Q: What is the target, and where does the binder sit?

A: It is a DUF1844 domain-containing protein from a Planctomycetaceae bacterium. The binder, a nanobody, is modelled against two helical stretches and a loop.

Q: Here are the sequences, each numbered sequentially, without antibody numbering.

Target: MTDETQPTSSEGADEAEARRRDLENLPPPRFETLIQILSTQAVVALGMVPGPNGEVTREMPLARHFIDLLAILEEKTKGNRTPEENRNIDTALHELRIAFTHTSNQLKK

Starting nanobody: QVQLVETGGGLVQPGGSLRLSCTASGFISDFSIMTWYRQAPGKQRELVAVIFGDGNITNYTDSVRGRFTISRDNTKNMVYLQMNSLKPEDTAVYYCNVLGSKSWGQGTQVTVSS

How certain are the answers?

A: All structures and binding effects here are computed predictions, not experimental findings.

Q: Does the F31W+F52L+D54G candidate show enhanced affinity over the starting design?

A: No, predicted affinity is greatly diminished. The binder's F31 originally rests against target E32, I35, Q36, N88 and A92, and its F52 against target S39, T40 and V43, while its D54 has no lasting contact. The candidate has no reliable placement, perhaps because both aromatic contacts are altered.

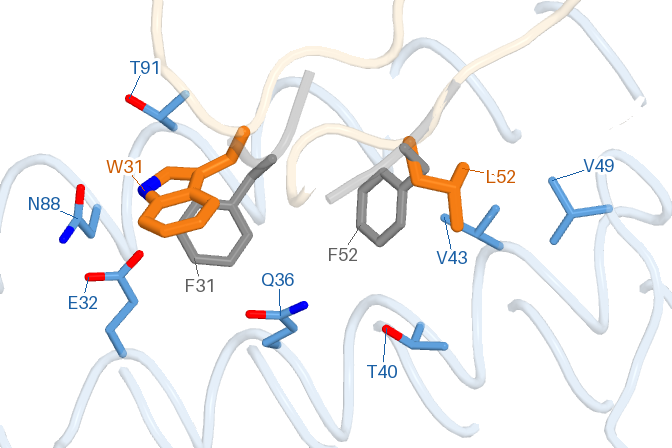
F31W+F52L overlaid on the earlier pose near target Q36, V43 and N88, with old side chains gray, new ones orange and target residues blue. Here and below, any dashes link polar atoms that lie close in one sampled model; the text follows the consensus of the predictions, so the two can differ.

Q: Is F52Y harmful or helpful?

A: Harmful, the prediction suggests. The tyrosine keeps target V43 and hydrogen-bonds to target S39, but loses the packing on target T40. In this setting, the new bond may not repay the cost of partly burying a hydroxyl.

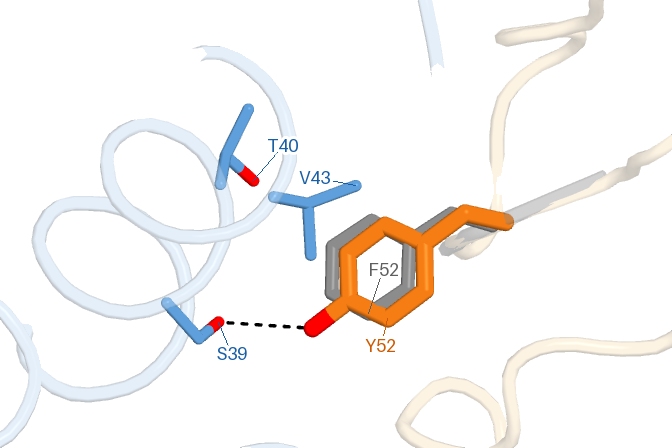
F52Y beside target S39, T40 and V43.

Q: Is binding gained or reduced with F52L+N56S+I57Y?

A: Sharply reduced, as modelled. The binder's N56 has no steady partner, but its F52 and I57 together cover target T40, with I57 also reaching target V49. Reshaping both may spoil that fit, though no dependable pose emerges to show how.

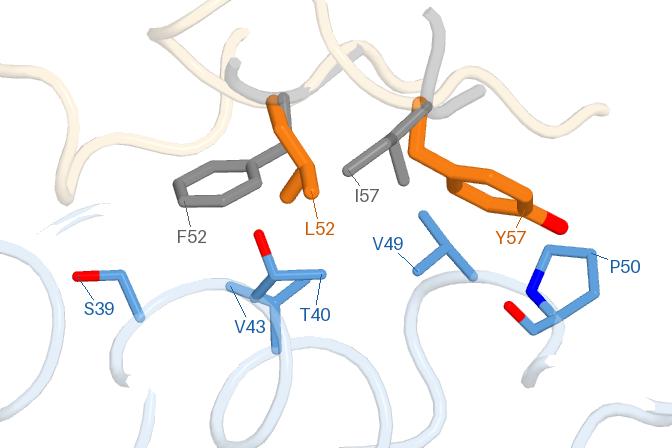
F52L+I57Y overlaid on the earlier pose near target T40, V43 and V49.

Q: Does F27Y+S32E+V50M bind the target more tightly?

A: No; predicted binding is far weaker, and the placement is uncertain. The binder's F27 has no regular contact, its S32 grazes target E95, and its V50 lies against target M48. The new glutamate could repel E95, or methionine could crowd M48.

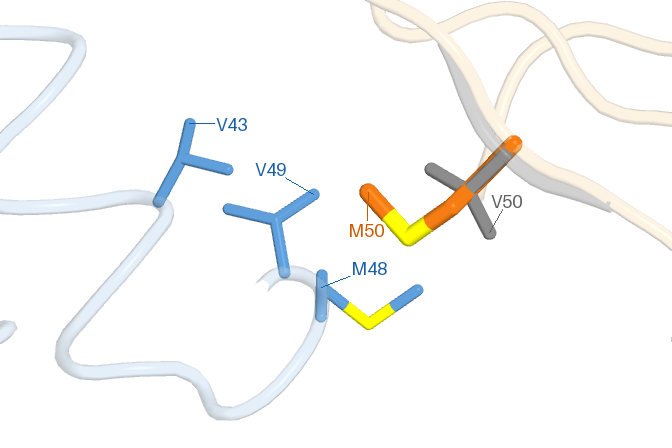
V50M overlaid on the earlier pose near target V43, M48 and V49.

Q: Does I33F+I57Q+K102E enhance affinity?

A: No, computed affinity falls steeply, with no convincing pose. The binder's I33 sits against target V43, and its K102 has no steady partner. A bulkier ring at 33, or a polar glutamine replacing the isoleucine beside target V49, may suit this hydrophobic patch poorly.

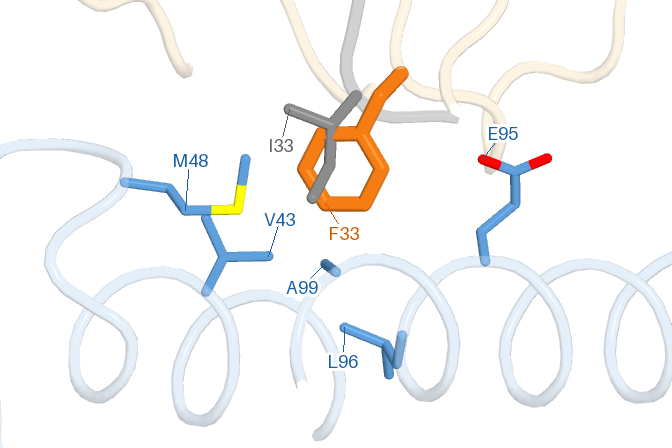
I33F near target V43, M48 and A99.

Q: Does D30R+T58L+L99F harm or help?

A: It is predicted to help, and becomes the working design. Arginine brushes target Q36 and removes an aspartate from beside the like-charged target E32. Binder position 58 still only skims target V49 and P50. Phenylalanine meets target M48, A99 and H102, as leucine does. Charge relief and fuller packing are both plausible, but cannot be separated.

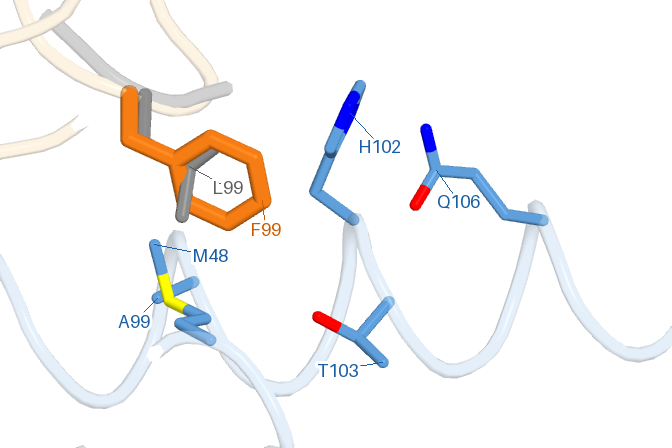
L99F beside target M48, A99 and H102.

Q: Is binding gained or reduced with N59F+F99S+G100L?

A: Heavily reduced in the prediction, with no settled pose. The binder's N59 hydrogen-bonds to the backbone of target M48, which a phenylalanine side chain cannot do. Serine removes the ring at binder 99, and leucine adds bulk where glycine skims target I98 and H102. Any of these could contribute.

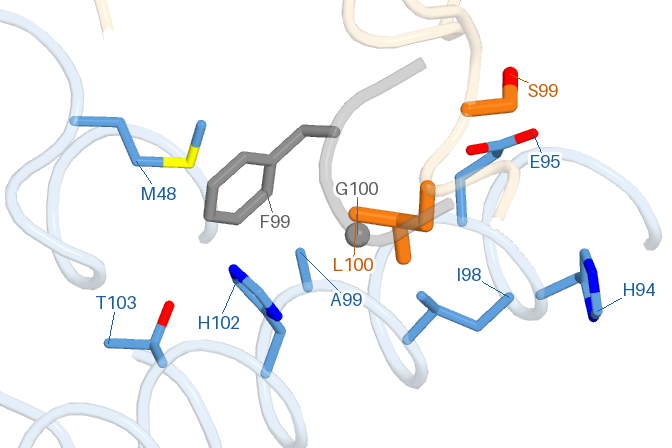
F99S+G100L overlaid on the earlier pose near target M48, I98 and H102.

Q: Does V98Y+F99S+G100H bind more tightly than the working design?

A: No; modelled binding is weaker. Binder 98 still only grazes target E95. Serine trades packing on target M48, A99 and H102 for a hydrogen bond to E95, while histidine takes over A99 and H102. The binder's I33 also loses target V43, so the new contacts seem not to cover the losses.

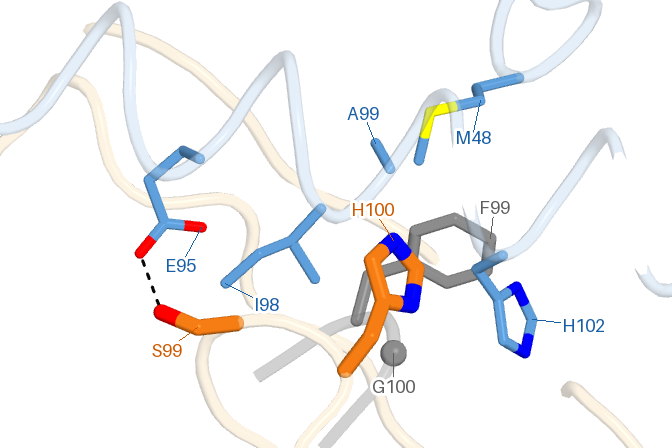
F99S+G100H near target M48, E95 and H102, with the old binder overlaid on the new pose.

Q: Does F31V+L58Q+V98L show enhanced affinity?

A: No, it is predicted to be much diminished, and its position is unresolved. Binder residues 58 and 98 make only glancing contacts, whereas the binder's F31 spans both helical stretches. Valine may be too short to bridge them.

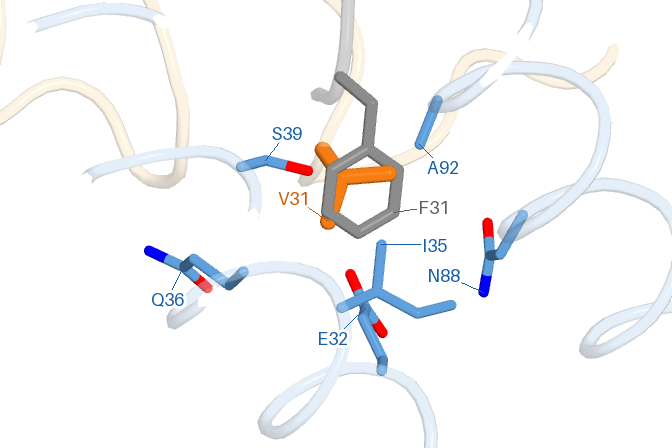
F31V near target I35, Q36, N88 and A92.

Q: Is R30P+F31L+G53W harmful or helpful?

A: Very harmful, by prediction, leaving no trustworthy pose. The binder's R30 and G53 both lightly touch target Q36. Proline restricts the backbone, tryptophan needs far more room than glycine, and leucine removes the bridging ring, so several causes are possible.

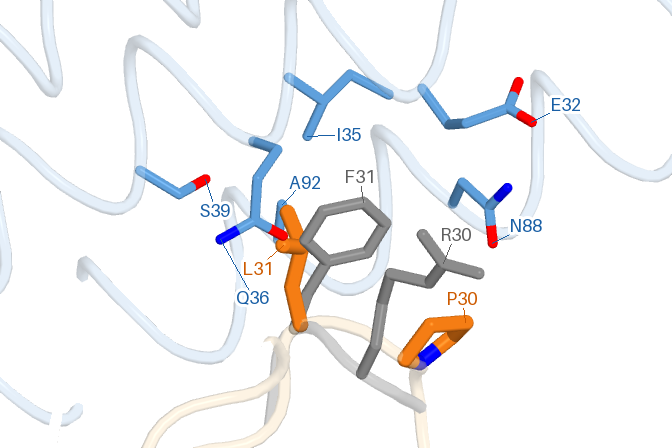
R30P+F31L overlaid on the earlier pose near target E32, Q36 and N88.

Q: Is binding gained or reduced with I57L?

A: Gained, as computed, and I57L joins the working design. Leucine keeps target T40 but loses target V49, and the binder's V50 loses target M48. Those changes do not explain the gain. In this model, the binder's R30 also forms a salt bridge with target E32.

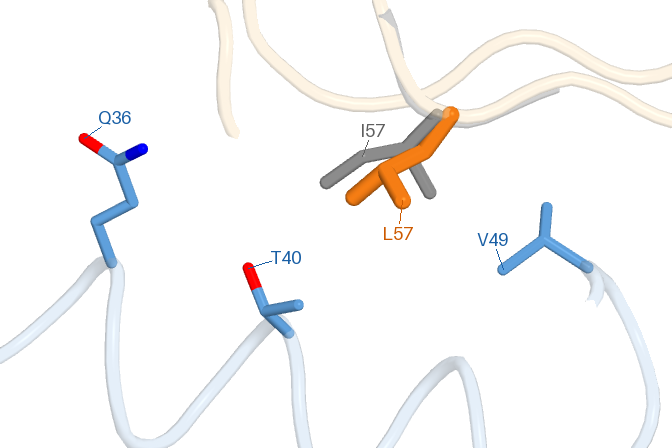
I57L near target Q36, T40 and V49.

Q: Does R30E+F31L+F99E bind more tightly?

A: No; binding is expected to be far weaker, with no clear placement. Glutamate at binder 30 replaces the salt bridge to target E32 with a likely repulsion. Both phenylalanines also go, one replaced by a charge that probably suits target M48 and A99 poorly.

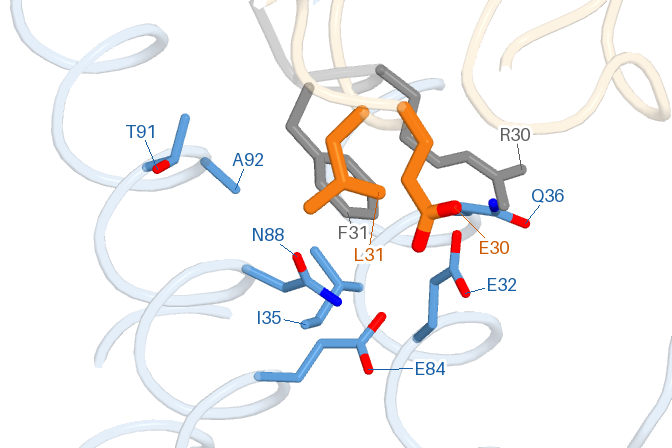
R30E+F31L near target E32, I35 and N88.

Q: Does F27S+F31E+F99H enhance affinity?

A: No, predicted affinity drops greatly, and the pose is undetermined. The binder's F27 has no stable contact to lose, but its F31 covers target I35 and A92, and its F99 target M48 and A99. Polar replacements probably match these nonpolar surfaces badly.

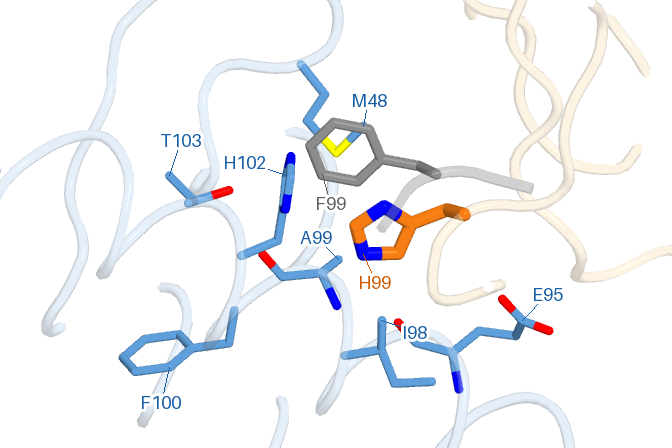
F99H overlaid on the earlier pose near target M48, A99 and H102.

Q: Is F27Y+L58V+G100N harmful or helpful?

A: Severely harmful, according to the model. Tyrosine now brushes target N88, and valine skims target V49 and P50, as leucine does. Asparagine goes beyond glycine's light touch, pressing on target I98 and H102 and hydrogen-bonding to the latter. The binder's I33 loses target V43, but the contacts hardly explain so large a drop.

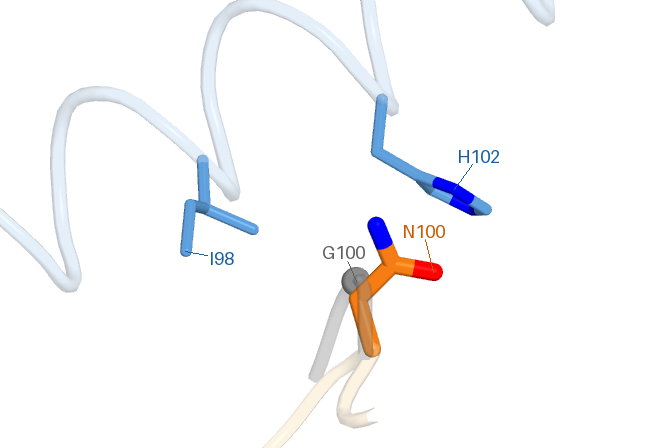
G100N beside target I98 and H102.

Q: Is binding gained or reduced with L57W+L58T+F99L?

A: Greatly reduced in the prediction, with no firm pose. Binder positions 58 and 99 revert to residues that dock in the starting design. That casts suspicion on tryptophan, perhaps too large for leucine's place against target T40, though it is not tested alone.

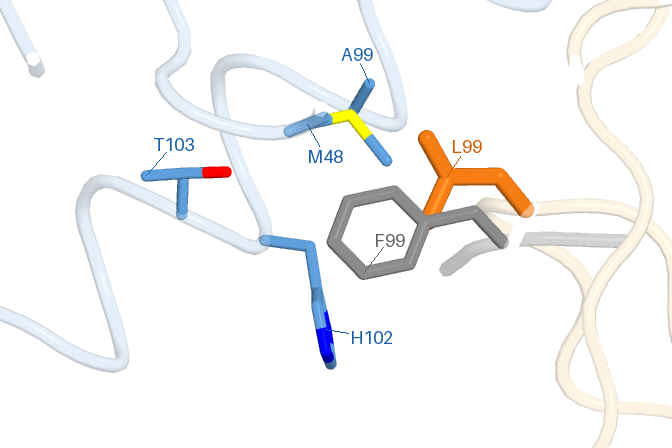
F99L overlaid on the earlier pose near target M48, A99 and H102.

Q: Does F31E+L57Y+L58I bind more tightly?

A: No; computed binding is much weaker, and no orientation is convincing. Glutamate puts a charge where the binder's F31 meets target I35 and A92, and tyrosine adds bulk by target T40. Either seems likelier to matter than the swap at the lightly engaged binder position 58.

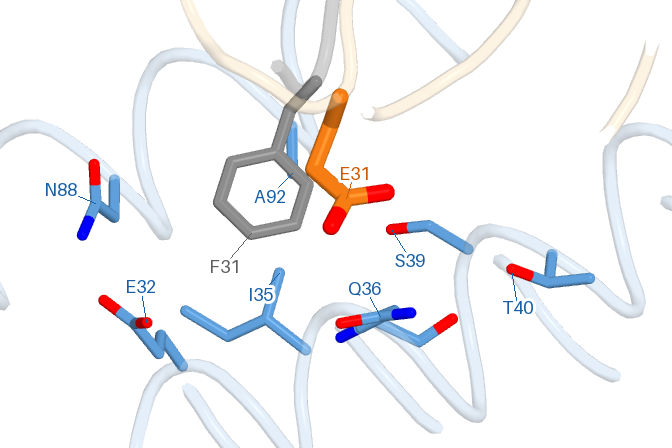
F31E overlaid on the earlier pose near target E32, I35 and A92.

Q: Does F31T+F52I+N59Y show enhanced affinity?

A: No, modelled affinity is far lower, without a credible pose. The binder gives up the ring against target I35, the ring against target S39 and V43, and the amide that bonds to target M48. The damage cannot be assigned to one substitution.

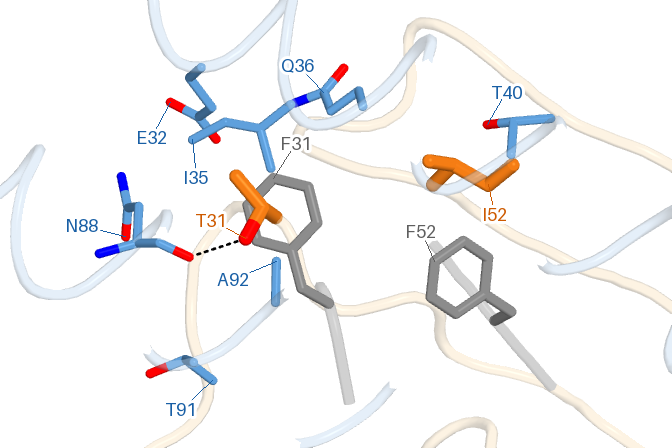
F31T+F52I near target I35, Q36, T40 and A92.

Q: Is R30S+F99L+G100A harmful or helpful?

A: Neither, the prediction suggests, so the working design stays. Serine gives up the salt bridge to target E32, and leucine keeps target M48 and A99 but loses H102. Alanine adds packing on target E95 and I98, while the binder's I33 loses target V43 and gains a backbone hydrogen bond to E95. Gains and losses may cancel.

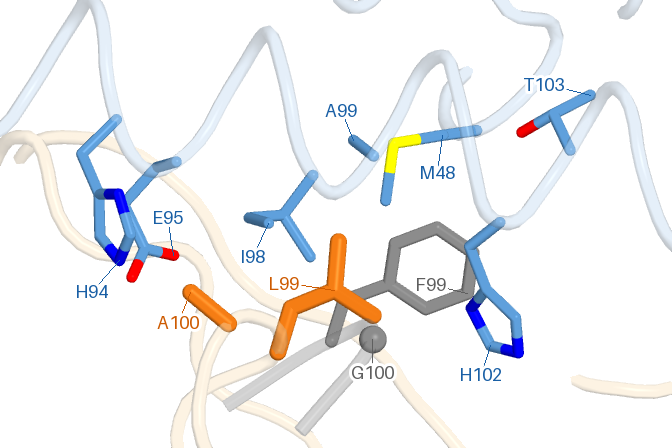
F99L+G100A near target M48, E95, I98 and H102.

Q: Is binding gained or reduced with R30N+S32K+F52Y?

A: Gained, as predicted, and all three substitutions are kept. Asparagine only grazes target E32, giving up the salt bridge, but lysine lies along target E95 and forms one there, where serine makes only slight contact. Tyrosine again bonds to target S39 and keeps V43, and target M48 gains the binder's V50 while losing its I33. Since F52Y alone does worse in the starting design, lysine is a plausible source of the gain, though nothing isolates it.

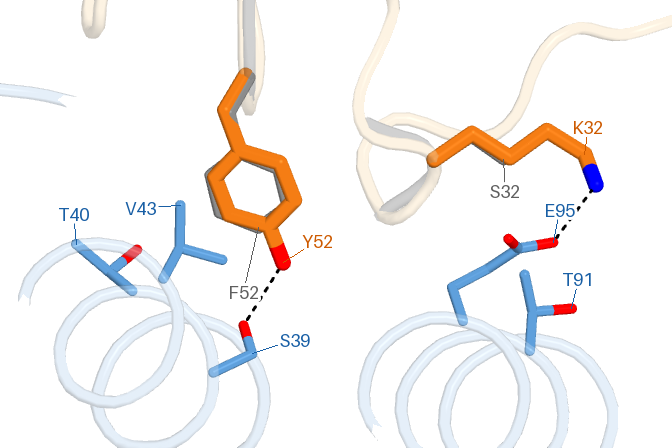
S32K+F52Y near target S39, V43 and E95.

Q: Which design comes out best overall?

A: That one, carrying D30N+S32K+F52Y+I57L+T58L+L99F relative to the start. It is predicted to bind far better than the starting design, with a confidently modelled interface.

Final nanobody: QVQLVETGGGLVQPGGSLRLSCTASGFISNFKIMTWYRQAPGKQRELVAVIYGDGNLLNYTDSVRGRFTISRDNTKNMVYLQMNSLKPEDTAVYYCNVFGSKSWGQGTQVTVSS

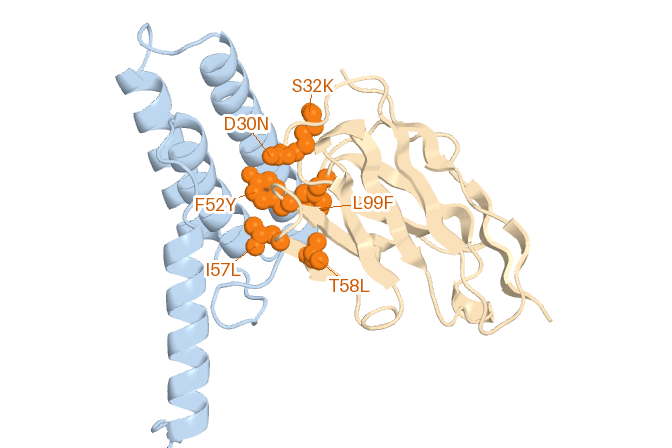
The final complex, with the target pale blue, the binder pale orange and the side chains that differ from the start as orange spheres.

Q: What does this target want from a binder?

A: The predictions favor hydrophobic packing with a few well-placed polar contacts. In CDR1, that means phenylalanine at 31 between target I35 and A92, isoleucine at 33 against target V43, and probably lysine at 32 facing target E95.

In CDR2, they favor valine at 50 against target M48, an aromatic ring at 52 by target S39 and V43, leucine at 57 by target T40, and asparagine at 59 bonding to the backbone of target M48. In CDR3, phenylalanine or leucine at 99 covers target M48 and A99.

They disfavor acidic residues facing target E32 or E95, replacement of the binder's F31, polar residues at binder 99, and large rings at binder 57, although these warnings rest on combined substitutions. An added hydrogen bond does not by itself promise better predicted binding.